Fitting a nanobody to a DUF4259 domain-containing protein

A glycine partway along a helix has no side chain to shield its backbone. One lies at the heart of this site on our target, a DUF4259 domain-containing protein, among leucines, glutamines and an arginine. Every structure and binding change here is computed, and none is measured.

The target, possibly a single domain: MSGLWGHGGAYQEWVEFLRRWAAFEPVDPGALPAVDEGTYDGDTMARLTAHAGRALGTRLQAWADTLVRAMEAATDEFSAGRELTQARTGLQSIRAVARHPGLPERLREQLGELVDRQVPDLQAQLERSLEEAARAEGPDTHWVEQRRRTLRDNALTRVLAQEPAPPAWQPSSGPRADAWAYDPAAAPRRRIVTD

The starting nanobody: QVQLQESGGGLVQPGGSLRLSCAASGFLFSVHNMYWVRQAPEKGLEWVSTIIAIGGSKYYKDSVKGRFTVSRDNAKNTLYLQMNSLKPEDAAQYYCATDLGASDELDYRGQGTQVTVSS

Folding the sequences together gives this model.
């Protein structure tokens, strides 16, 4: 019997939302209440921060991994451009949570900056990976020029010029719904407390 | 591909100090909590310290509080452990680890760095 006595209201709703969001379950961030900082002590706010950071890290890592795999698999300019566009759309859903108006202002700013900082870093990573592949493949510059143009014309960084989307319903998505889903038959990653 | 490379271990006398480093790549370092863990010969893995990605809160195993300090440099994708007042029971292979979405599953893939404490 836990959680019933302490933190109710907005804190509980946010923690349950963050858990479901990190599990890629359907969620509605538009239904989330504002967190009144005056209602909660510092330990409770630190716990909310920890929950939000963990959930955000999970979503950002899946977002980045999905795009990297998709760009490695893309064979033409159209499919690569589509993957970049889908990645920008997916990031807007993450930004809508990270910058949610119900979060305390300082936390919202911290989470939003963390999200937005990943964008130029991942764009640069894709550009470096292209130039490494170009050196390894030798003289076929047509493919390289097409991909270079695609990365420029569909740059992830375009999302930063947009306002974060308002919080809205998010369906089940990402690894749980498709290729990323946890596979109970696969070996788990290394464990610390049970190994 | 996730890579974690530990360094900075060595031989030190009781009461001495060492600073461990962990160079990370292949994942979004700045968004993940980072951990130090250790393993003495023929023993299980033991949690030592945590640094939280958002806000930077730091947590320590009781036996190292006040002696060890965890820190991170997100610009260099590097995690640090400053170890002061080292004791023989601190001798172990030290690994850095990260959580990749699950609270109880940590990824430690480096070879670790050996800390030996002897007179």
């Amino acid at each position: 019997m836990s959680g019933l006595w302490g933190h109710g209201g907005a804190y509980q709703e946010w923690v349950e939302f963050l858990r479901r969001w990190a599990a890629f379950e359907p969620v509605d961030p538009g239904a989330l209440p504002a967190v009144d900082e005056g209602t909660y002590d510092g330990d409770t706010m630190a716990r909310l921060t920890a929950h939000a950071g963990r959930a955000l890290g999970t979503r950002l890592q899946a977002w980045a991994d999905t795009l990297v795999r998709a760009m490695e698999a893309a064979t033409d300019e159209f499919s690569a451009g589509r993957e970049l566009t889908q990645a920008r759309t997916g990031l807007q859903s993450i930004r809508a949570v990270a910058r949610h108006p119900g979060l305390p202002e300082r936390l919202r700013e911290q989470l939003g900056e963390l999200v937005d900082r990943q964008v130029p870093d991942l764009q640069a990573q894709l550009e470096r990976s292209l130039e490494e592949a170009a050196r390894a493949e030798g003289p076929d510059t047509h493919w390289v020029e097409q991909r270079r143009r695609t990365l420029r014309d569909n740059a992830l960084t375009r999302v930063l010029a947009q306002e974060p989307a308002p919080p809205a319903w998010q369906p089940s998505s990402g690894p749980r719904a498709d290729a990323w889903a946890y596979d109970p038959a696969a070996a788990p990653r290394r464990r610390i407390v049970t190994d | 591909q996730v890579q974690l490379q530990e360094s900075g271990g060595g031989l030190v006398q009781p009461g001495g100090s060492l600073r461990l480093s962990c160079a990370a790549s292949g994942f979004l370092f700045s968004v993940h909590n980072m951990y130090w863990v250790r393993q003495a010969p023929e023993k299980g893995l033991e949690w030592v310290s945590t640094i939280i990605a958002i806000g930077g809160s730091k947590y320590y195993k009781d036996s190292v509080k006040g002696r060890f300090t965890v820190s991170r440099d997100n610009a260099k994708n590097t995690l640090y452990l400053q170890m002061n007042s080292l004791k023989p029971e601190d001798a172990a292979q030290y690994y850095c680890a990260t959580d990749l979405g699950a609270s109880d599953e940590l990824d430690y893939r480096g070879q670790g760095t050996q800390v030996t404490v002897s007179s």

Numbering is sequential along each chain, with no antibody scheme. Initially, the binder's CDR1 and CDR2 loops lie against target helices, while CDR3 and the framework reach the target's tail around I192. Each round mutates the parent sequence, the best binder so far, and is judged against it.

What happens with L to F at position 28 and Y to N at position 108?

Prediction: The pair is expected to reduce affinity greatly. In the parent sequence, CDR1's L28 rests against target L60, Q61 and A64, and CDR3's Y108 against target R190 and I192. The variant cannot be placed reliably, and neither mutation can be blamed alone.

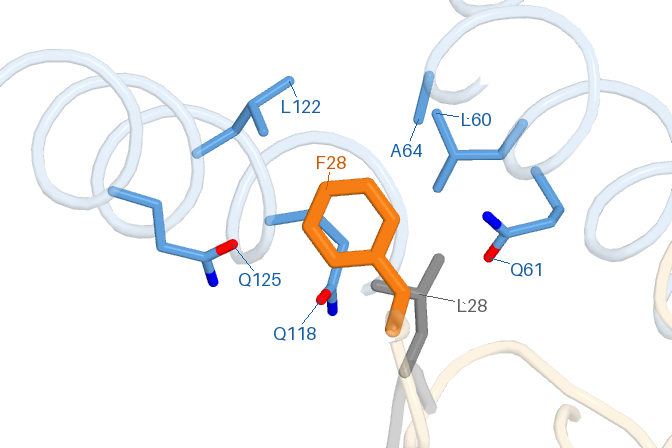
L to F at position 28 near target L60, Q61 and A64, with the old side chain gray, the new orange and the target blue. Each close-up shows one of several predicted models, with close polar atoms joined by dashes; the text counts only contacts that most of the models share.

How about A to E at position 97, in CDR3?

Prediction: Affinity is expected to stay about level. A97 only grazes target I192, and glutamate finds no lasting partner. The binder shifts, losing framework contacts with I192 and a salt bridge to target R191 at no evident cost.

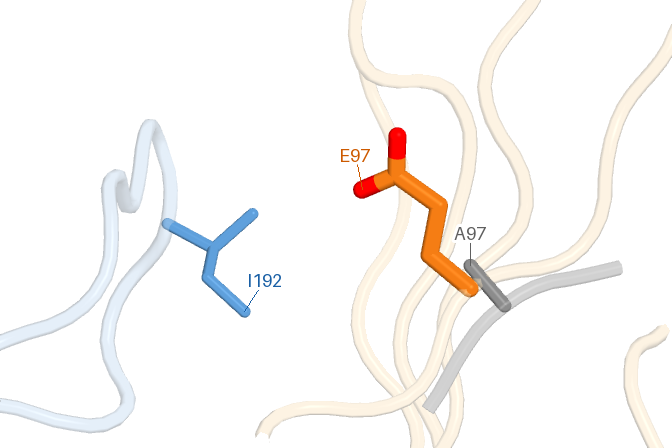
A to E at position 97, beside target I192.

And A to V at position 97?

Prediction: Again, little change is expected. Valine also finds no partner, and binder V37 and L45 again leave target I192, suggesting that this packing contributes little.

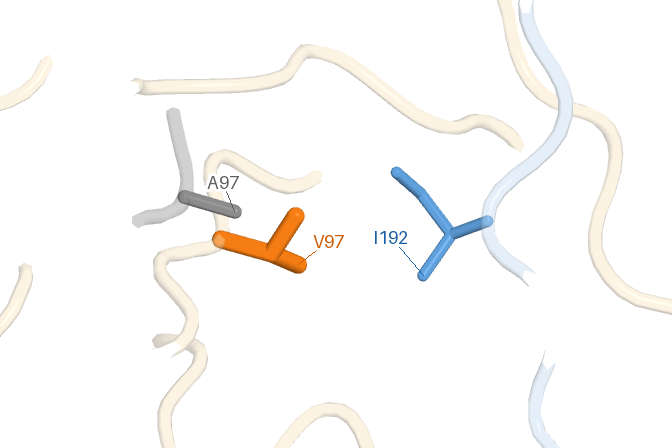
A to V at position 97, beside target I192.

What does I to F at position 54, in CDR2, do?

Prediction: It is expected to reduce affinity sharply. The isoleucine nestles among target T49, G53, L111 and L114. With phenylalanine no convincing arrangement emerges, perhaps because the ring is too large for that space.

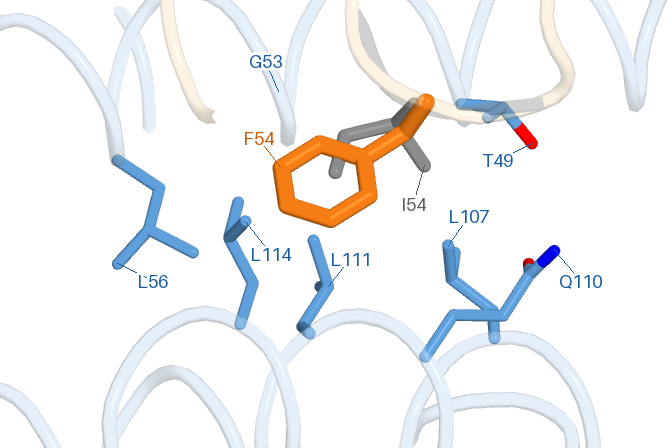
I to F at position 54, laid onto the earlier pose, among target T49, G53, L111 and L114.

What follows from F to M at position 27 with Y to L at position 108?

Prediction: Expected affinity holds steady. Either residue at CDR1 position 27 merely brushes target Q61. L108 keeps contact with target I192, trades R190 for T194 and forms a backbone hydrogen bond with V193, apparently an even exchange.

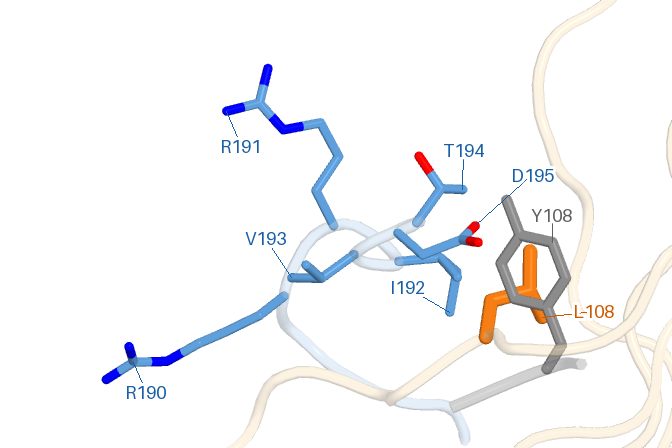
Y to L at position 108, along target R190 through D195.

What of V to N at position 31 with A to E at position 102?

Prediction: A large reduction in affinity is expected. CDR1's V31 covers target G57, L60, L114 and Q118, while CDR3's A102 has no stable contact. Burying a polar amide among leucines could be costly, but the variant has no dependable pose, and the glutamate may also matter.

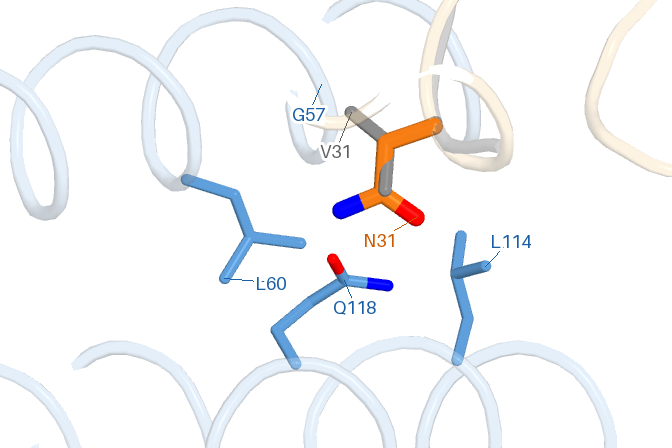
V to N at position 31, laid onto the earlier pose, near target G57, L60, L114 and Q118.

How do L to W at position 28 and L to Y at position 100 fare?

Prediction: They are expected to reduce affinity severely. L28 fits against the helix bearing target Q61, whereas CDR3's L100 only skims target R189. The variant's placement is uncertain. Both rounds with a ring at 28 hint at crowding, though neither isolates it.

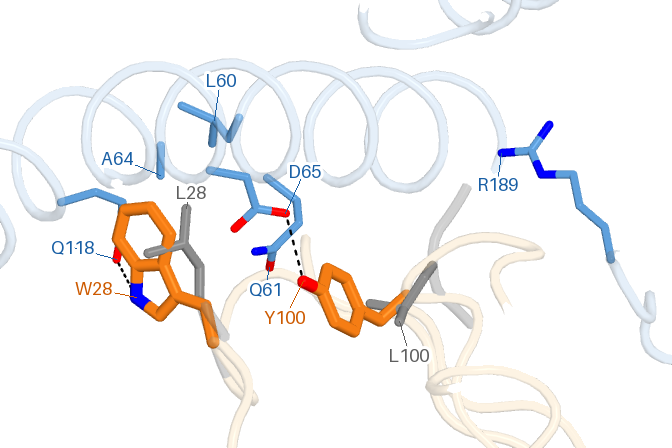
L to W at position 28 and L to Y at position 100, with target L60, Q61, A64 and R189.

What comes of I to E at position 52, in CDR2?

Prediction: This is expected to enhance affinity, and E52 enters the parent sequence. The isoleucine has no regular partner, and glutamate just reaches target A50. The binder shifts, losing the bridge from its E105 to target R191 and the contact from its L106 to target I192. These contacts do not explain the gain.

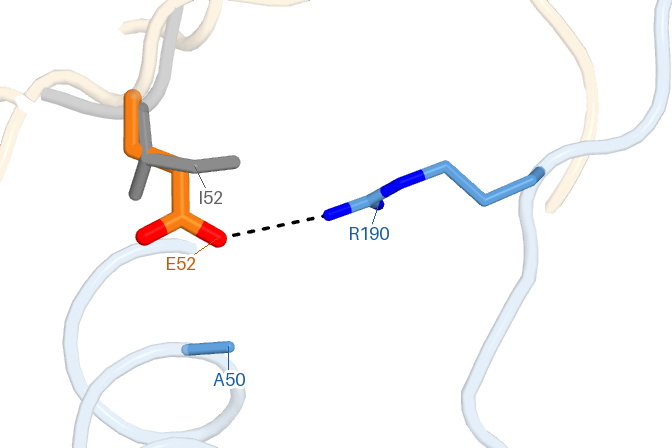
I to E at position 52, with target A50 and R190.

Where do Y to W at position 59 and S to V at position 103 lead?

Prediction: They are expected to leave affinity much the same. CDR2 position 59 stays unengaged, while CDR3 position 103 swaps a backbone hydrogen bond to target R54 for packing against it. A shift brings binder W47 and L106 onto the target's tail without evident benefit.

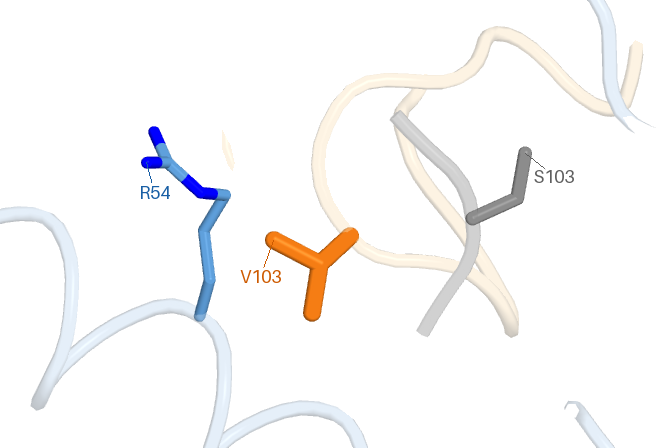
S to V at position 103 beside target R54, with the old binder laid onto the new pose.

What about A to N at position 53, in CDR2?

Prediction: Enhanced affinity is expected, so N53 is carried forward. Alanine makes no persistent contact, but asparagine lies against target G53 and hydrogen bonds to its backbone. The glycine plausibly leaves room for an amide to approach.

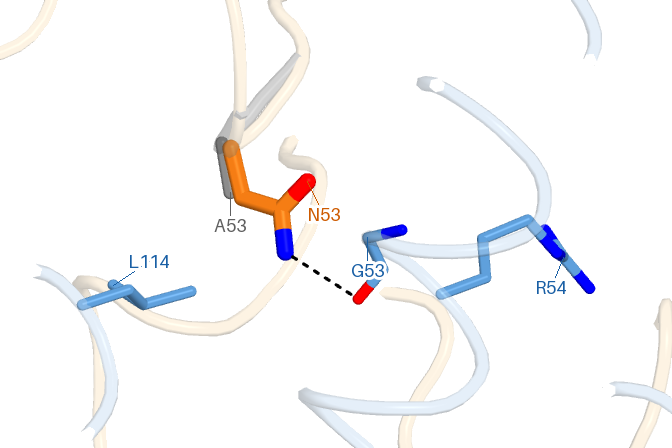
A to N at position 53, near target G53, R54 and L114.

What if CDR3 takes D to G at position 99 and A to P at position 102?

Prediction: The pair is expected to enhance affinity, and both join the parent sequence. Glycine gives up the salt bridge from D99 to target R54. Position 102 goes from grazing target T58 to resting on target A22 as the binder shifts. Flexible glycine and rigid proline may reshape the loop, but their contributions cannot be separated.

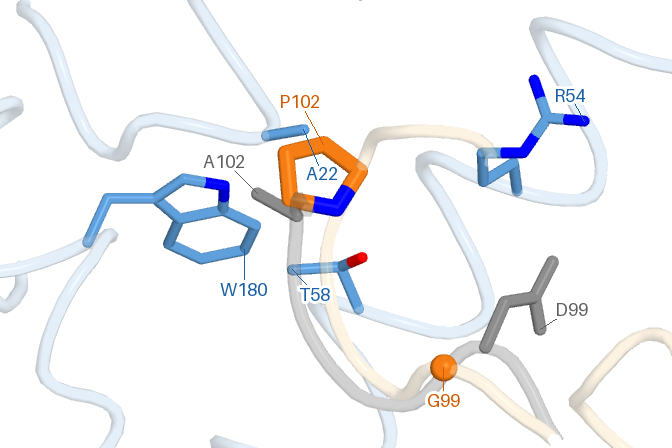
D to G at position 99 and A to P at position 102, with target A22, R54 and T58.

How does H to S at position 32, in CDR1, compare?

Prediction: It is expected to reduce affinity steeply. Histidine lies over target G57 and Q61 and hydrogen bonds to Q61. Serine scarcely reaches Q61, and the binder adopts a different pose, suggesting that the ring helps seat it.

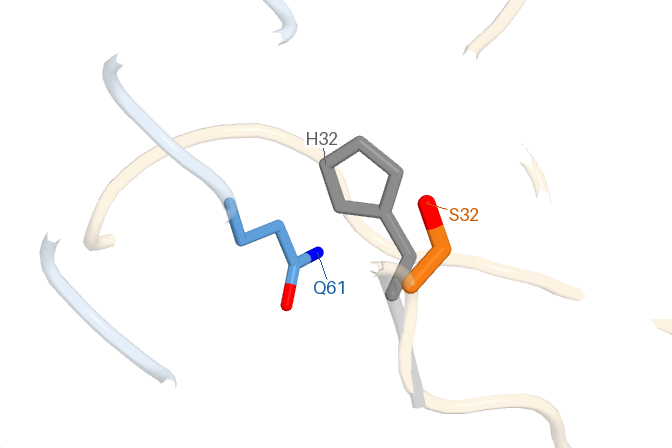
H to S at position 32 beside target Q61, with the old binder laid onto the new pose.

What is the effect of D to S at position 104, in CDR3?

Prediction: No appreciable change in affinity is expected. The aspartate's salt bridge with target R54 gives way to a faint touch. Perhaps the attraction only just repays the cost of taking both charges from water.

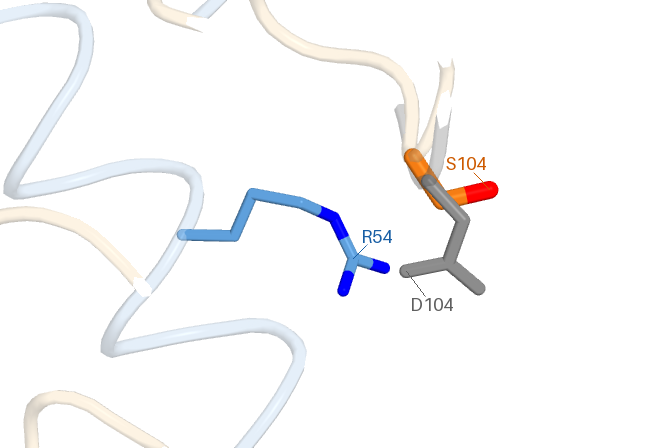
D to S at position 104, beside target R54.

What do H to Y at position 32 and L to I at position 100 bring?

Prediction: Greatly reduced affinity is expected. Tyrosine sits on target G57 and hydrogen bonds to its backbone, but the bond to Q61 goes. Position 100 loses its light touch on target T58. As the binder shifts, its V31 leaves target L60 and its N53 leaves target G53.

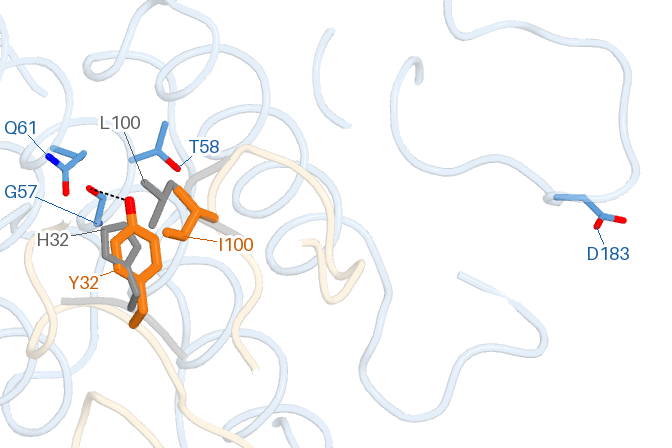
H to Y at position 32 and L to I at position 100, with target G57, T58 and Q61.

And H to Y at position 32 with N to Q at position 53?

Prediction: This pair too is expected to reduce affinity greatly. Glutamine keeps the hydrogen bond to target G53 but not the packing. Y32 again lacks the bond to target Q61, and binder V31 again leaves target L60. The shared tyrosine is the likely cause, although it is never tested alone.

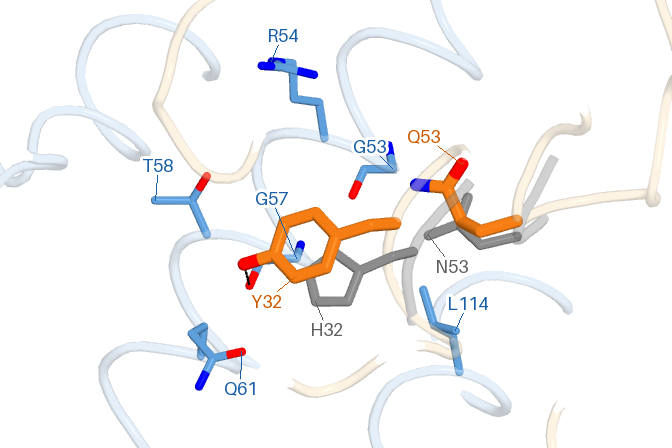
H to Y at position 32 and N to Q at position 53, with target G53, G57 and Q61.

What happens with L to S at position 28?

Prediction: The mutation is expected to reduce affinity. The backbone bond to target Q61 survives, but packing against L60, Q61 and A64 disappears. Serine takes over binder S30's hydrogen bond to target Q118, and new contacts with target L114 and R117 apparently cannot replace the leucine's nonpolar surface.

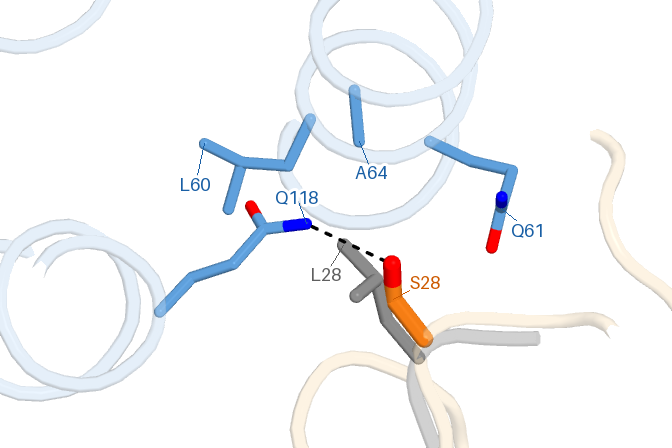
L to S at position 28, near target L60, Q61, A64 and Q118.

How about I to T at position 54?

Prediction: Reduced affinity is expected. Isoleucine here presses against target T49, Q110, L111 and L114, whereas the smaller, polar threonine makes only a backbone hydrogen bond to Q110. Taken with the phenylalanine round, this suggests that both size and nonpolar character matter.

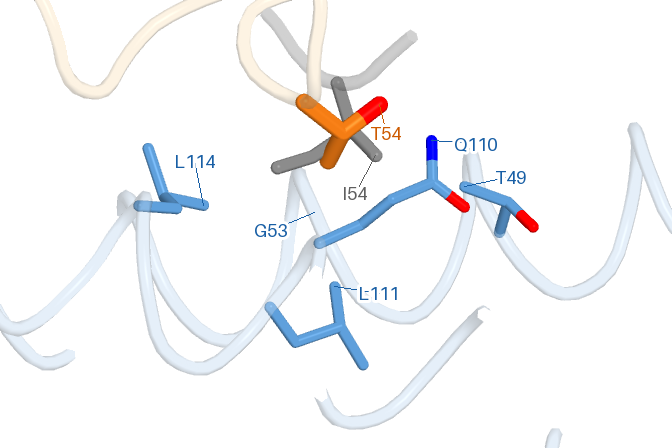
I to T at position 54, among target T49, Q110, L111 and L114.

The best design overall carries E52, N53, G99 and P102, which together are expected to enhance affinity greatly over the start. Its interface is modelled with confidence.

Its sequence: QVQLQESGGGLVQPGGSLRLSCAASGFLFSVHNMYWVRQAPEKGLEWVSTIENIGGSKYYKDSVKGRFTVSRDNAKNTLYLQMNSLKPEDAAQYYCATGLGPSDELDYRGQGTQVTVSS

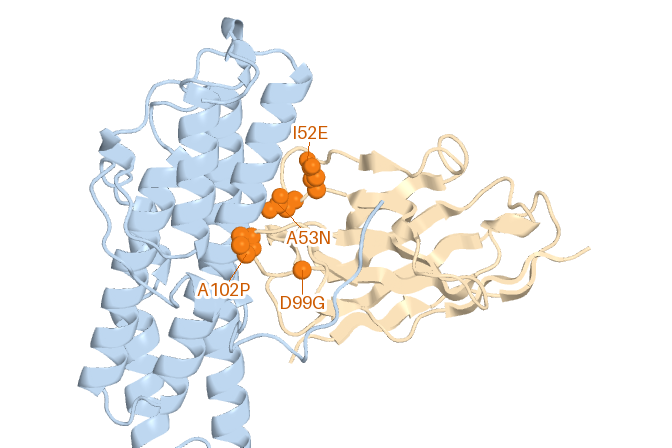
The final complex, with the target pale blue, the binder pale orange and side chains that differ from the start as orange spheres.

So what does this target want? The predictions favor medium-sized nonpolar side chains against its helices: binder L28 on target L60 and A64, binder I54 among target T49, L111 and L114, and probably binder V31 over target G57. They also favor well-placed polar groups, with binder H32 bonding to target Q61 and binder N53 to the backbone of target G53. Binder E52 is favored for unclear reasons, and G99 and P102 as a pair.

Individual contacts with the target's tail and salt bridges to its R54 appear negotiable. The predictions argue against small polar residues at binder positions 28, 32 and 54, and against phenylalanine at 54. Less certainly, since these mutations come paired, they disfavor aromatic rings at 28, asparagine at 31 and tyrosine at 32.